# Shaping a nanobody against a thiamine-phosphate synthase

An arginine on a helix, long and positively charged, marks this site on a bacterial secondary thiamine-phosphate synthase enzyme. Strands and a loop complete the surface. All structures and outcomes here are modelled predictions, plausible but experimentally untested.

Target: MVITRVFEIKTDGKLTLIDISGQVERLLRNSRLAEGIVTVFIPGNTVALTTVTCEGGKTSNQEQIWQKLQIFGSEPAETQLKTALIGTSLTVPFSRGQMHLDTWQQIVLVDFGQGERWHQITVQMQGE

Starting nanobody: EVQLQESGGGLVQAGGSLRLSCAASGRTSIIRIMGWFRQAPGKEREFVAEIWRKNGATYYADSVKGRFTISRDNAKNTVYLQMNSLKPEDTAVYYCAADTSGGPDFDYWGQGTQVTVSS

Folding the sequences together gives this model.
Amino acid sequence: MVITRVFEIKTDGKLTLIDISGQVERLLRNSRLAEGIVTVFIPGNTVALTTVTCEGGKTSNQEQIWQKLQIFGSEPAETQLKTALIGTSLTVPFSRGQMHLDTWQQIVLVDFGQGERWHQITVQMQGE
Amino acid sequence: EVQLQESGGGLVQAGGSLRLSCAASGRTSIIRIMGWFRQAPGKEREFVAEIWRKNGATYYADSVKGRFTISRDNAKNTVYLQMNSLKPEDTAVYYCAADTSGGPDFDYWGQGTQVTVSS
Repeated sequence: MVITRVFEIKTDGKLTLIDISGQVERLLRNSRLAEGIVTVFIPGNTVALTTVTCEGGKTSNQEQIWQKLQIFGSEPAETQLKTALIGTSLTVPFSRGQMHLDTWQQIVLVDFGQGERWHQITVQMQGE
Repeated sequence: EVQLQESGGGLVQAGGSLRLSCAASGRTSIIRIMGWFRQAPGKEREFVAEIWRKNGATYYADSVKGRFTISRDNAKNTVYLQMNSLKPEDTAVYYCAADTSGGPDFDYWGQGTQVTVSS
């Protein structure tokens, strides 16, 4: 069974890692699928998807990650390189309706772009 | 204990616009998601739109995508539903809802506000 959902999020260019785990979990829970894979995808070349581990839920780790990513620069070609190296898609297996993420592991959107922009994030769930 | 109060319903001609508001009061700090549902006479209540308080992510039913916009003002504990290009099939009682527990269903519901779209 394949279920595809899309949610939208606005970025403002100020916060660069956005936790979207809750949205993915809610869509998976609402699908009522018990086991399979979840694929998350965002189109474009200024935004990437990855996971980070933030023990204790501290947002300061996200700021430190962003600061280190700035070492690669911010010109258009460098932005495309960062997006390509991180990726714009990820897949997480799930069982018993729960993704195989560690306790503090988060699915994050990494925004290298400028200004306010809307993004559509595709969540495709395949399983039973 | 969260209380939700809708406002802004009324009668409008097809093609027109309305803006609904939902003010939350009580223990509003525990609200994770706010949303809108609607129910036409003789039909099941259906999801319309939702917005997450923390990151502002939005999700819409296919029947309203592109015409309705959900927004929030966290300082006022209020969400809005801007309804554009209204059609007679949008006629329903619109309910504000809040999720505080993280379960599949919304925990708190408003009393509803009537929206009537005439031809």

Numbering runs sequentially along each chain, without an antibody scheme. The binder's Ile33, Glu50, Trp52, Asp99 and Phe106 surround that arginine, the target's Arg26, while its CDR2 loop reaches the strand holding Phe7 and Glu8. Every mutation is in the binder and is made on the current lead, initially this design.

## 1. N55Y, A57F, F106Y

In CDR2, Asn55 hydrogen-bonds to the target's Gln23 and Asp19 backbone, and Ala57 nestles against Phe7, Ile9 and Gln23. In CDR3, Phe106 meets Arg26. Would these mutations be worth keeping?

No, predicted binding declines sharply, with no reliable pose. Two new rings may overcrowd CDR2, though no mutation is tested alone.

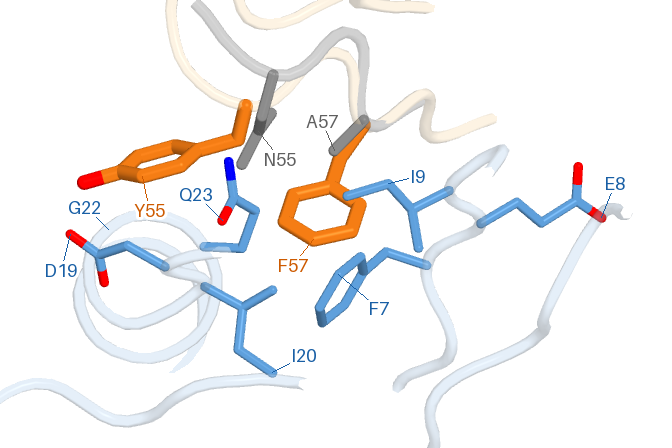
N55Y and A57F overlaid on the earlier pose, with old side chains gray, new ones orange and target residues, including Phe7, Ile9 and Gln23, blue. Throughout, dashed lines are the polar contacts of just the one model drawn; only those that persist from model to model count as bonds in the text.

## 2. N55Q, Y59A

Besides its hydrogen bonds, Asn55 touches the target's Ile9, while Tyr59 covers Arg5, Val6, Phe7 and Leu27. Does this mutant at least match the current lead?

No, it is predicted to fall far short, and its placement is uncertain. The longer amide may misalign the hydrogen bonds, and alanine offers little nonpolar surface.

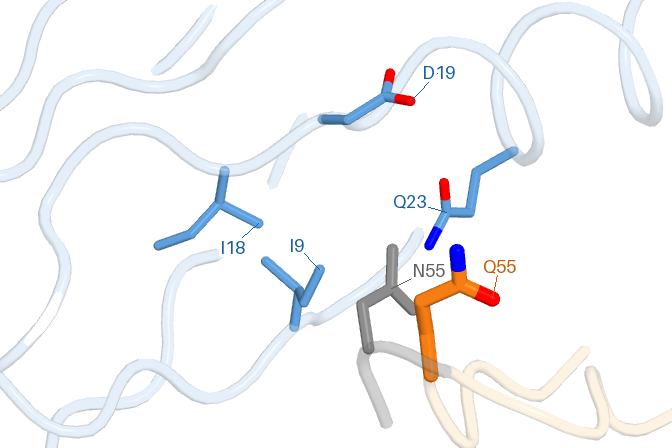
N55Q beside the target's Ile9, Asp19 and Gln23.

## 3. T58K, Y59M

Thr58 pairs backbone to backbone with the target's Glu8, and Tyr59 spans Arg5 to Phe7 and Leu27. Do these mutations reduce binding?

No, they increase predicted binding, and this mutant becomes the current lead. Lys58 keeps the backbone bond and reaches the target's Trp118, while Met59 contacts only Leu27. The binder's Lys54 gains a salt bridge to Asp19, and its Tyr60 meets Glu8. Flexible side chains may seat the loop better, but the two mutations share the credit.

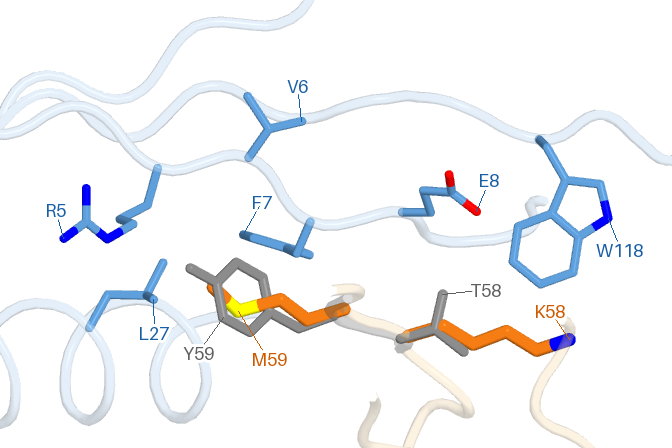
T58K and Y59M with the target's Phe7, Glu8, Leu27 and Trp118.

## 4. G56R, F106Y

Gly56 in CDR2 grazes the target's Trp118, and Phe106 rests against Arg26. Will this mutant bind worse?

Yes, the model rates it worse. Arg56 only brushes the target's Lys10 and Trp118, and Tyr106 makes just slight contact with Arg26. The binder's Gly103 gains a backbone hydrogen bond to Arg26, but its Lys54 bridge goes. Positive charge near Lys10 may be unwelcome.

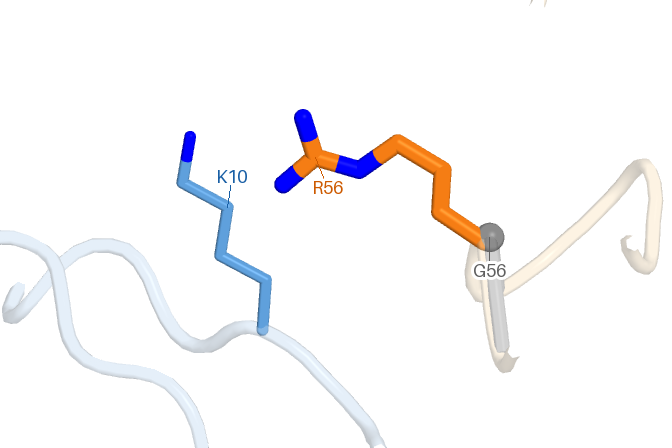
G56R near the target's Lys10.

## 5. A57D, M59V, G103I

Ala57 sits against the target's Phe7, Ile9 and Gln23, Met59 touches Leu27, and Gly103 in CDR3 skims Arg26 and Arg29. Would adopting these mutations pay off?

No, computed binding drops steeply and no convincing complex emerges. Burying aspartate's charge among nonpolar neighbours is one plausible cost.

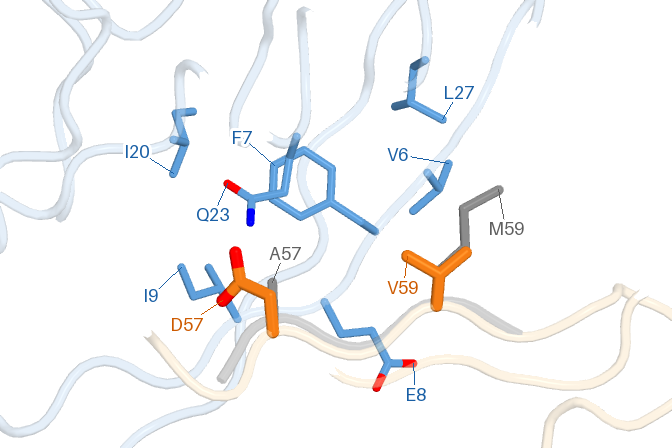
A57D and M59V overlaid on the earlier pose, near the target's Phe7, Ile9 and Leu27.

## 6. W52T, K58H

Trp52 in CDR2 lies across the target's helix at Gly22, Gln23 and Arg26. Lys58 contacts Glu8 and Trp118. Does this mutant clear the bar set by the current lead?

No, the prediction falls far below it, without a dependable pose. Glycine leaves room on a helix for a flat ring, which threonine probably cannot replace.

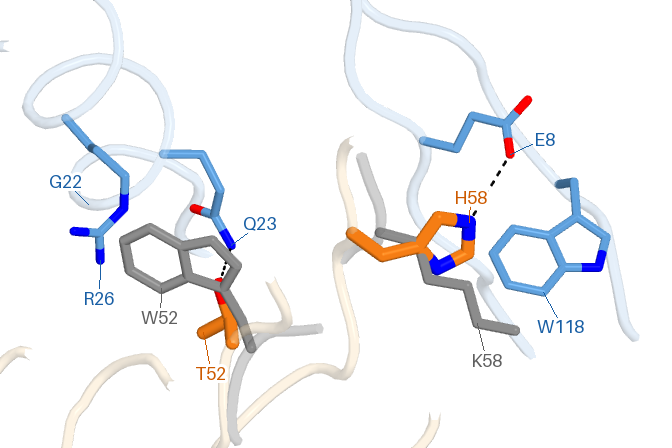
W52T and K58H with the target's Glu8, Gly22, Arg26 and Trp118.

## 7. I33L, G103A

Ile33 in CDR1 leans on the target's Arg26, and Gly103 lightly touches Arg26 and Arg29. Do these mutations weaken binding?

No, predicted binding holds about level, and the current lead stays. Both new residues keep the old contacts, as suits such mild changes. The binder's Glu50 loses its packing against Arg26 and its Lys54 bridge disappears, at little apparent cost.

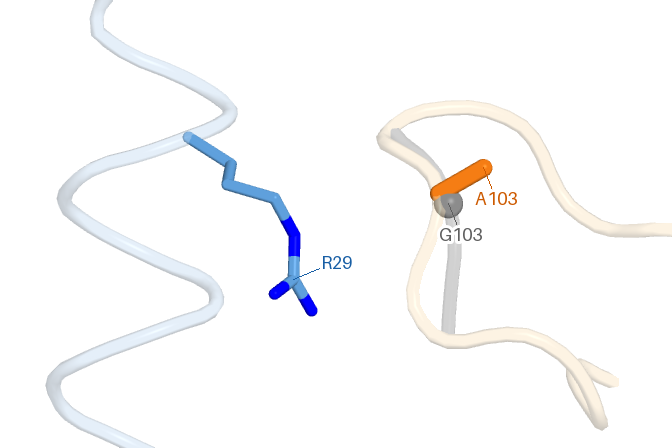
G103A beside the target's Arg29.

## 8. I33G, M59Y, G102S

Ile33 touches the target's Arg26, Met59 touches Leu27, and the Gly102 backbone in CDR3 hydrogen-bonds to Arg29. Is this mutant going to bind worse?

Yes, far worse in the model. Gly33 and Ser102 make no lasting contact, and Tyr59 trades Leu27 for packing and a hydrogen bond with Arg5. The binder's Trp52 loses Gly22, and the Lys54 bridge breaks. Together, these losses probably loosen the hold on the helix.

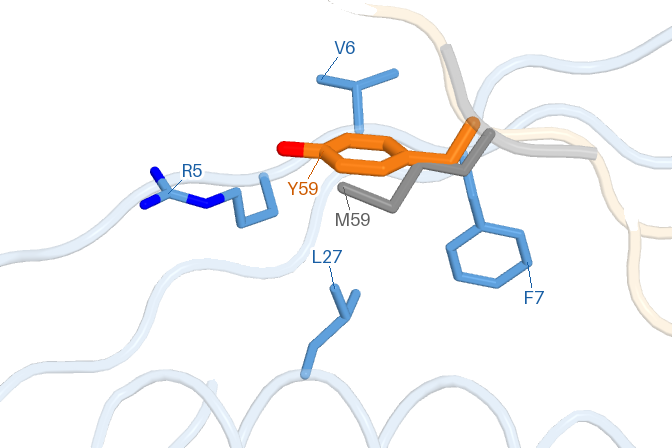
M59Y with the target's Arg5, Phe7 and Leu27.

## 9. W52N, A57R

Trp52 covers the target's Gly22, Gln23 and Arg26, and Ala57 tucks against Phe7, Ile9 and Gln23. Is this pair worth keeping?

No, expected binding declines greatly, and the model cannot place the binder with confidence. The pair likely strips a broad contact while crowding a narrow one.

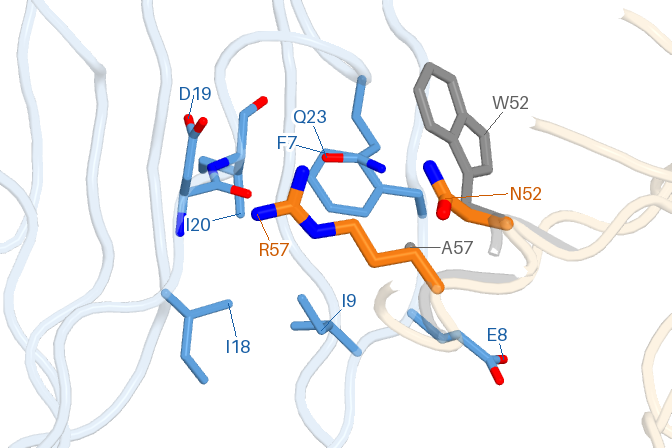
W52N and A57R overlaid on the earlier pose, near the target's Phe7, Ile9 and Gln23.

## 10. W52S, K58H, F106W

Trp52 and Phe106 both touch the target's Arg26, while Lys58 meets Glu8 and Trp118. Is this mutant at least as good as the current lead?

No, it is predicted to be much poorer, with no trustworthy pose. A tryptophan added in CDR3 apparently cannot replace the one removed from CDR2, although His58 may also contribute.

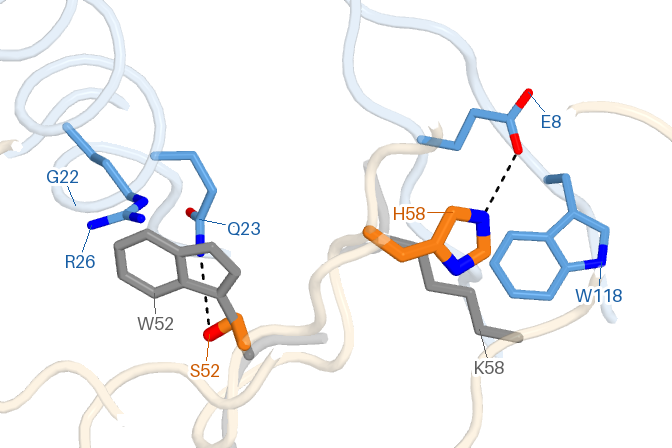
W52S and K58H with the target's Glu8, Gln23, Arg26 and Trp118.

## 11. N55T, K58F

Asn55 touches the target's Ile9 and bonds to Asp19 and Gln23. Lys58 pairs with Glu8 and touches Trp118. Do these mutations reduce binding?

Yes, they reduce modelled binding. Thr55 keeps the Gln23 bond but loses Asp19 and swaps Ile9 for Ile18. Phe58 retains the backbone bond and lies against Glu8 and Trp118, while the binder's Lys54 and Tyr60 lose their contacts. Threonine may be too short to link the target's loop and helix.

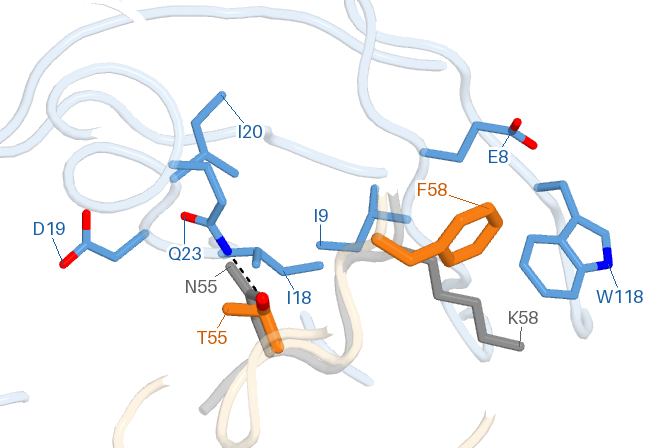
N55T and K58F with the target's Glu8, Ile18, Asp19, Gln23 and Trp118.

## 12. W52T, A57N, P104Q

Trp52 rests on the target's helix, Ala57 fits beside Phe7, Ile9 and Gln23, and Pro104 in CDR3 grazes Arg26 and Asn30. Will this mutant bind more weakly?

Yes, much more weakly by prediction, and its pose is unresolved. Every mutant lacking Trp52 fares this way, suggesting the ring matters, though it is never changed alone.

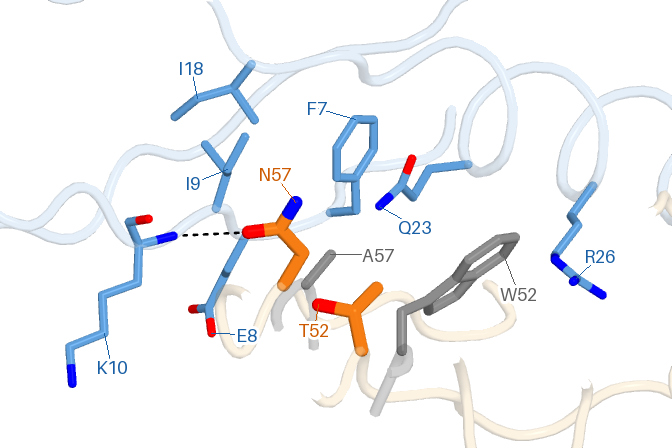
W52T and A57N with the target's Phe7, Ile9, Gln23 and Arg26.

## 13. A57R, F106L

Ala57 contacts the target's Phe7, Ile9 and Gln23, and Phe106 flanks Arg26. Would these mutations be worth adopting?

No, predicted binding falls heavily, with no credible placement. Trp52 is intact, so crowding at position 57 may be enough, although losing the Phe106 ring could also matter.

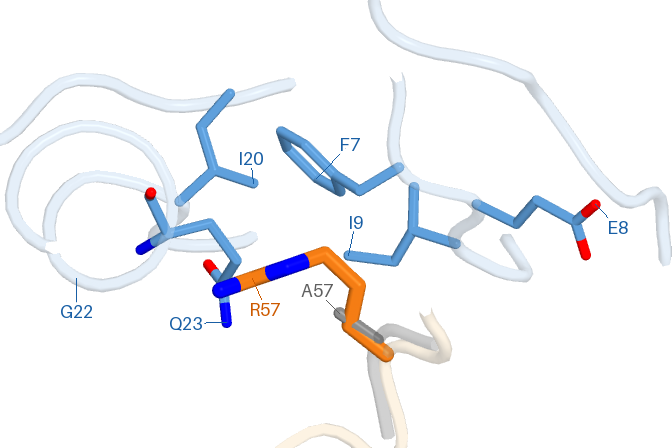
A57R overlaid on the earlier pose, near the target's Phe7, Ile9 and Gln23.

## 14. I30S, D99G, D105Y

Ile30 in CDR1 and Asp105 in CDR3 make no consistent target contact, and Asp99 now only brushes the target's Arg26. Does this mutant measure up to the current lead?

Yes, it surpasses it in the model and becomes the current lead. Tyr105 lies against Arg26 and Arg29 and hydrogen-bonds to the Arg26 backbone, while Ser30 and Gly99 stay clear. The binder's Met59 adds Phe7 and Gln23, but Ile33, Lys54 and Tyr60 lose contacts. Aromatic rings pair well with arginine, so Tyr105 is the likeliest contributor, though it is not isolated.

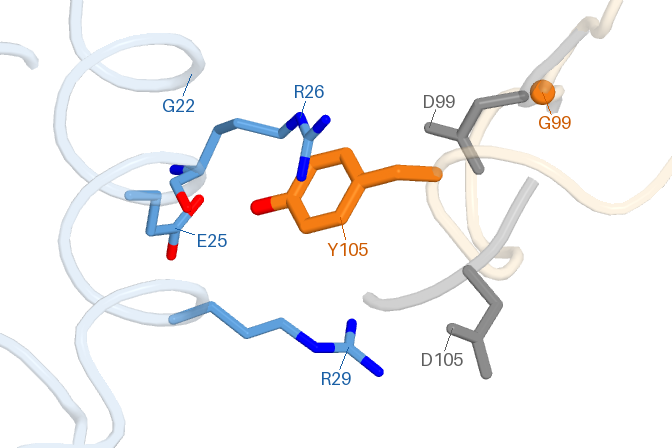
D99G and D105Y near the target's Arg26 and Arg29, with the old binder overlaid on the new pose.

## 15. G56S, A57N, Y105H

Gly56 skims the target's Glu8 and Trp118, Ala57 touches Phe7 and Gln23, and Tyr105 engages Arg26 and Arg29. Do these mutations lower binding?

Yes, they lower predicted binding drastically, leaving the pose in doubt. Position 57 is again enlarged, and histidine probably cannot reproduce tyrosine's reach.

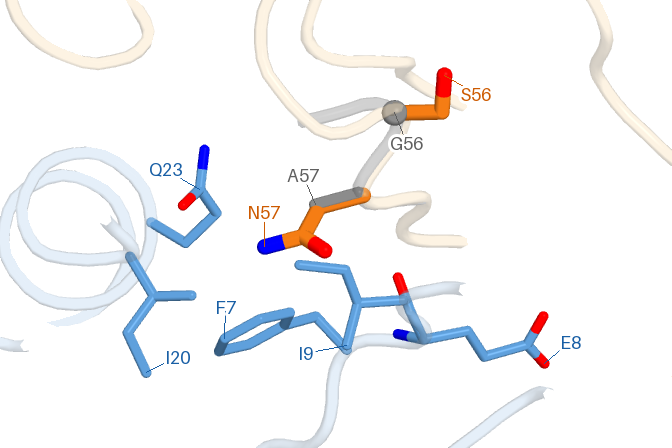
G56S and A57N overlaid on the earlier pose, near the target's Phe7, Glu8 and Gln23.

## 16. G103E, D107E

Gly103 and Asp107, both in CDR3, have no stable contact with the target. Is this mutant going to bind worse?

No, it is predicted to bind better, and both mutations are kept. Glu103 forms a salt bridge with the target's Arg29, while Glu107 makes no lasting contact. The new charge pair probably explains the gain.

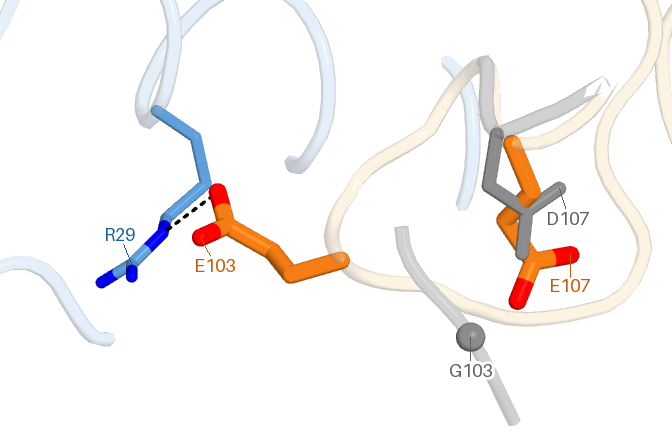
G103E and D107E with the target's Arg29, the old binder overlaid on the new pose.

## What the predictions favor

The best design carries I30S, T58K, Y59M, D99G, G103E, D105Y and D107E. Its interface is modelled confidently, and its predicted binding is far better than at the start.

Final nanobody: EVQLQESGGGLVQAGGSLRLSCAASGRTSSIRIMGWFRQAPGKEREFVAEIWRKNGAKMYADSVKGRFTISRDNAKNTVYLQMNSLKPEDTAVYYCAAGTSGEPYFEYWGQGTQVTVSS

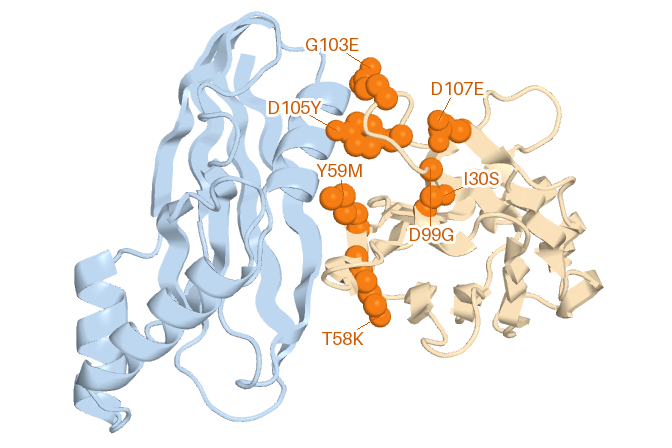
The final complex, with the target pale blue, the binder pale orange and side chains that differ from the start as orange spheres.

On the target's helix, the predictions favor rings and acids: the binder's Trp52 over Gly22, Gln23 and Arg26, Tyr105 against both arginines, Glu50 paired with Arg26, and Glu103 with Arg29.

Toward the strand, they favor a close-fitting CDR2. The binder's Asn55 supplies a short amide for Asp19 and Gln23, and Ala57 stays small beside Phe7. Lys58 offers its backbone to Glu8 and a long side chain to Trp118, while the flexible, nonpolar Met59 reaches Phe7 and Leu27.

The changes to avoid appear to be shrinking Trp52, replacing Asn55 or Gly56, and putting anything larger than alanine at position 57. Each is seen only alongside other mutations, so these cautions remain inferences.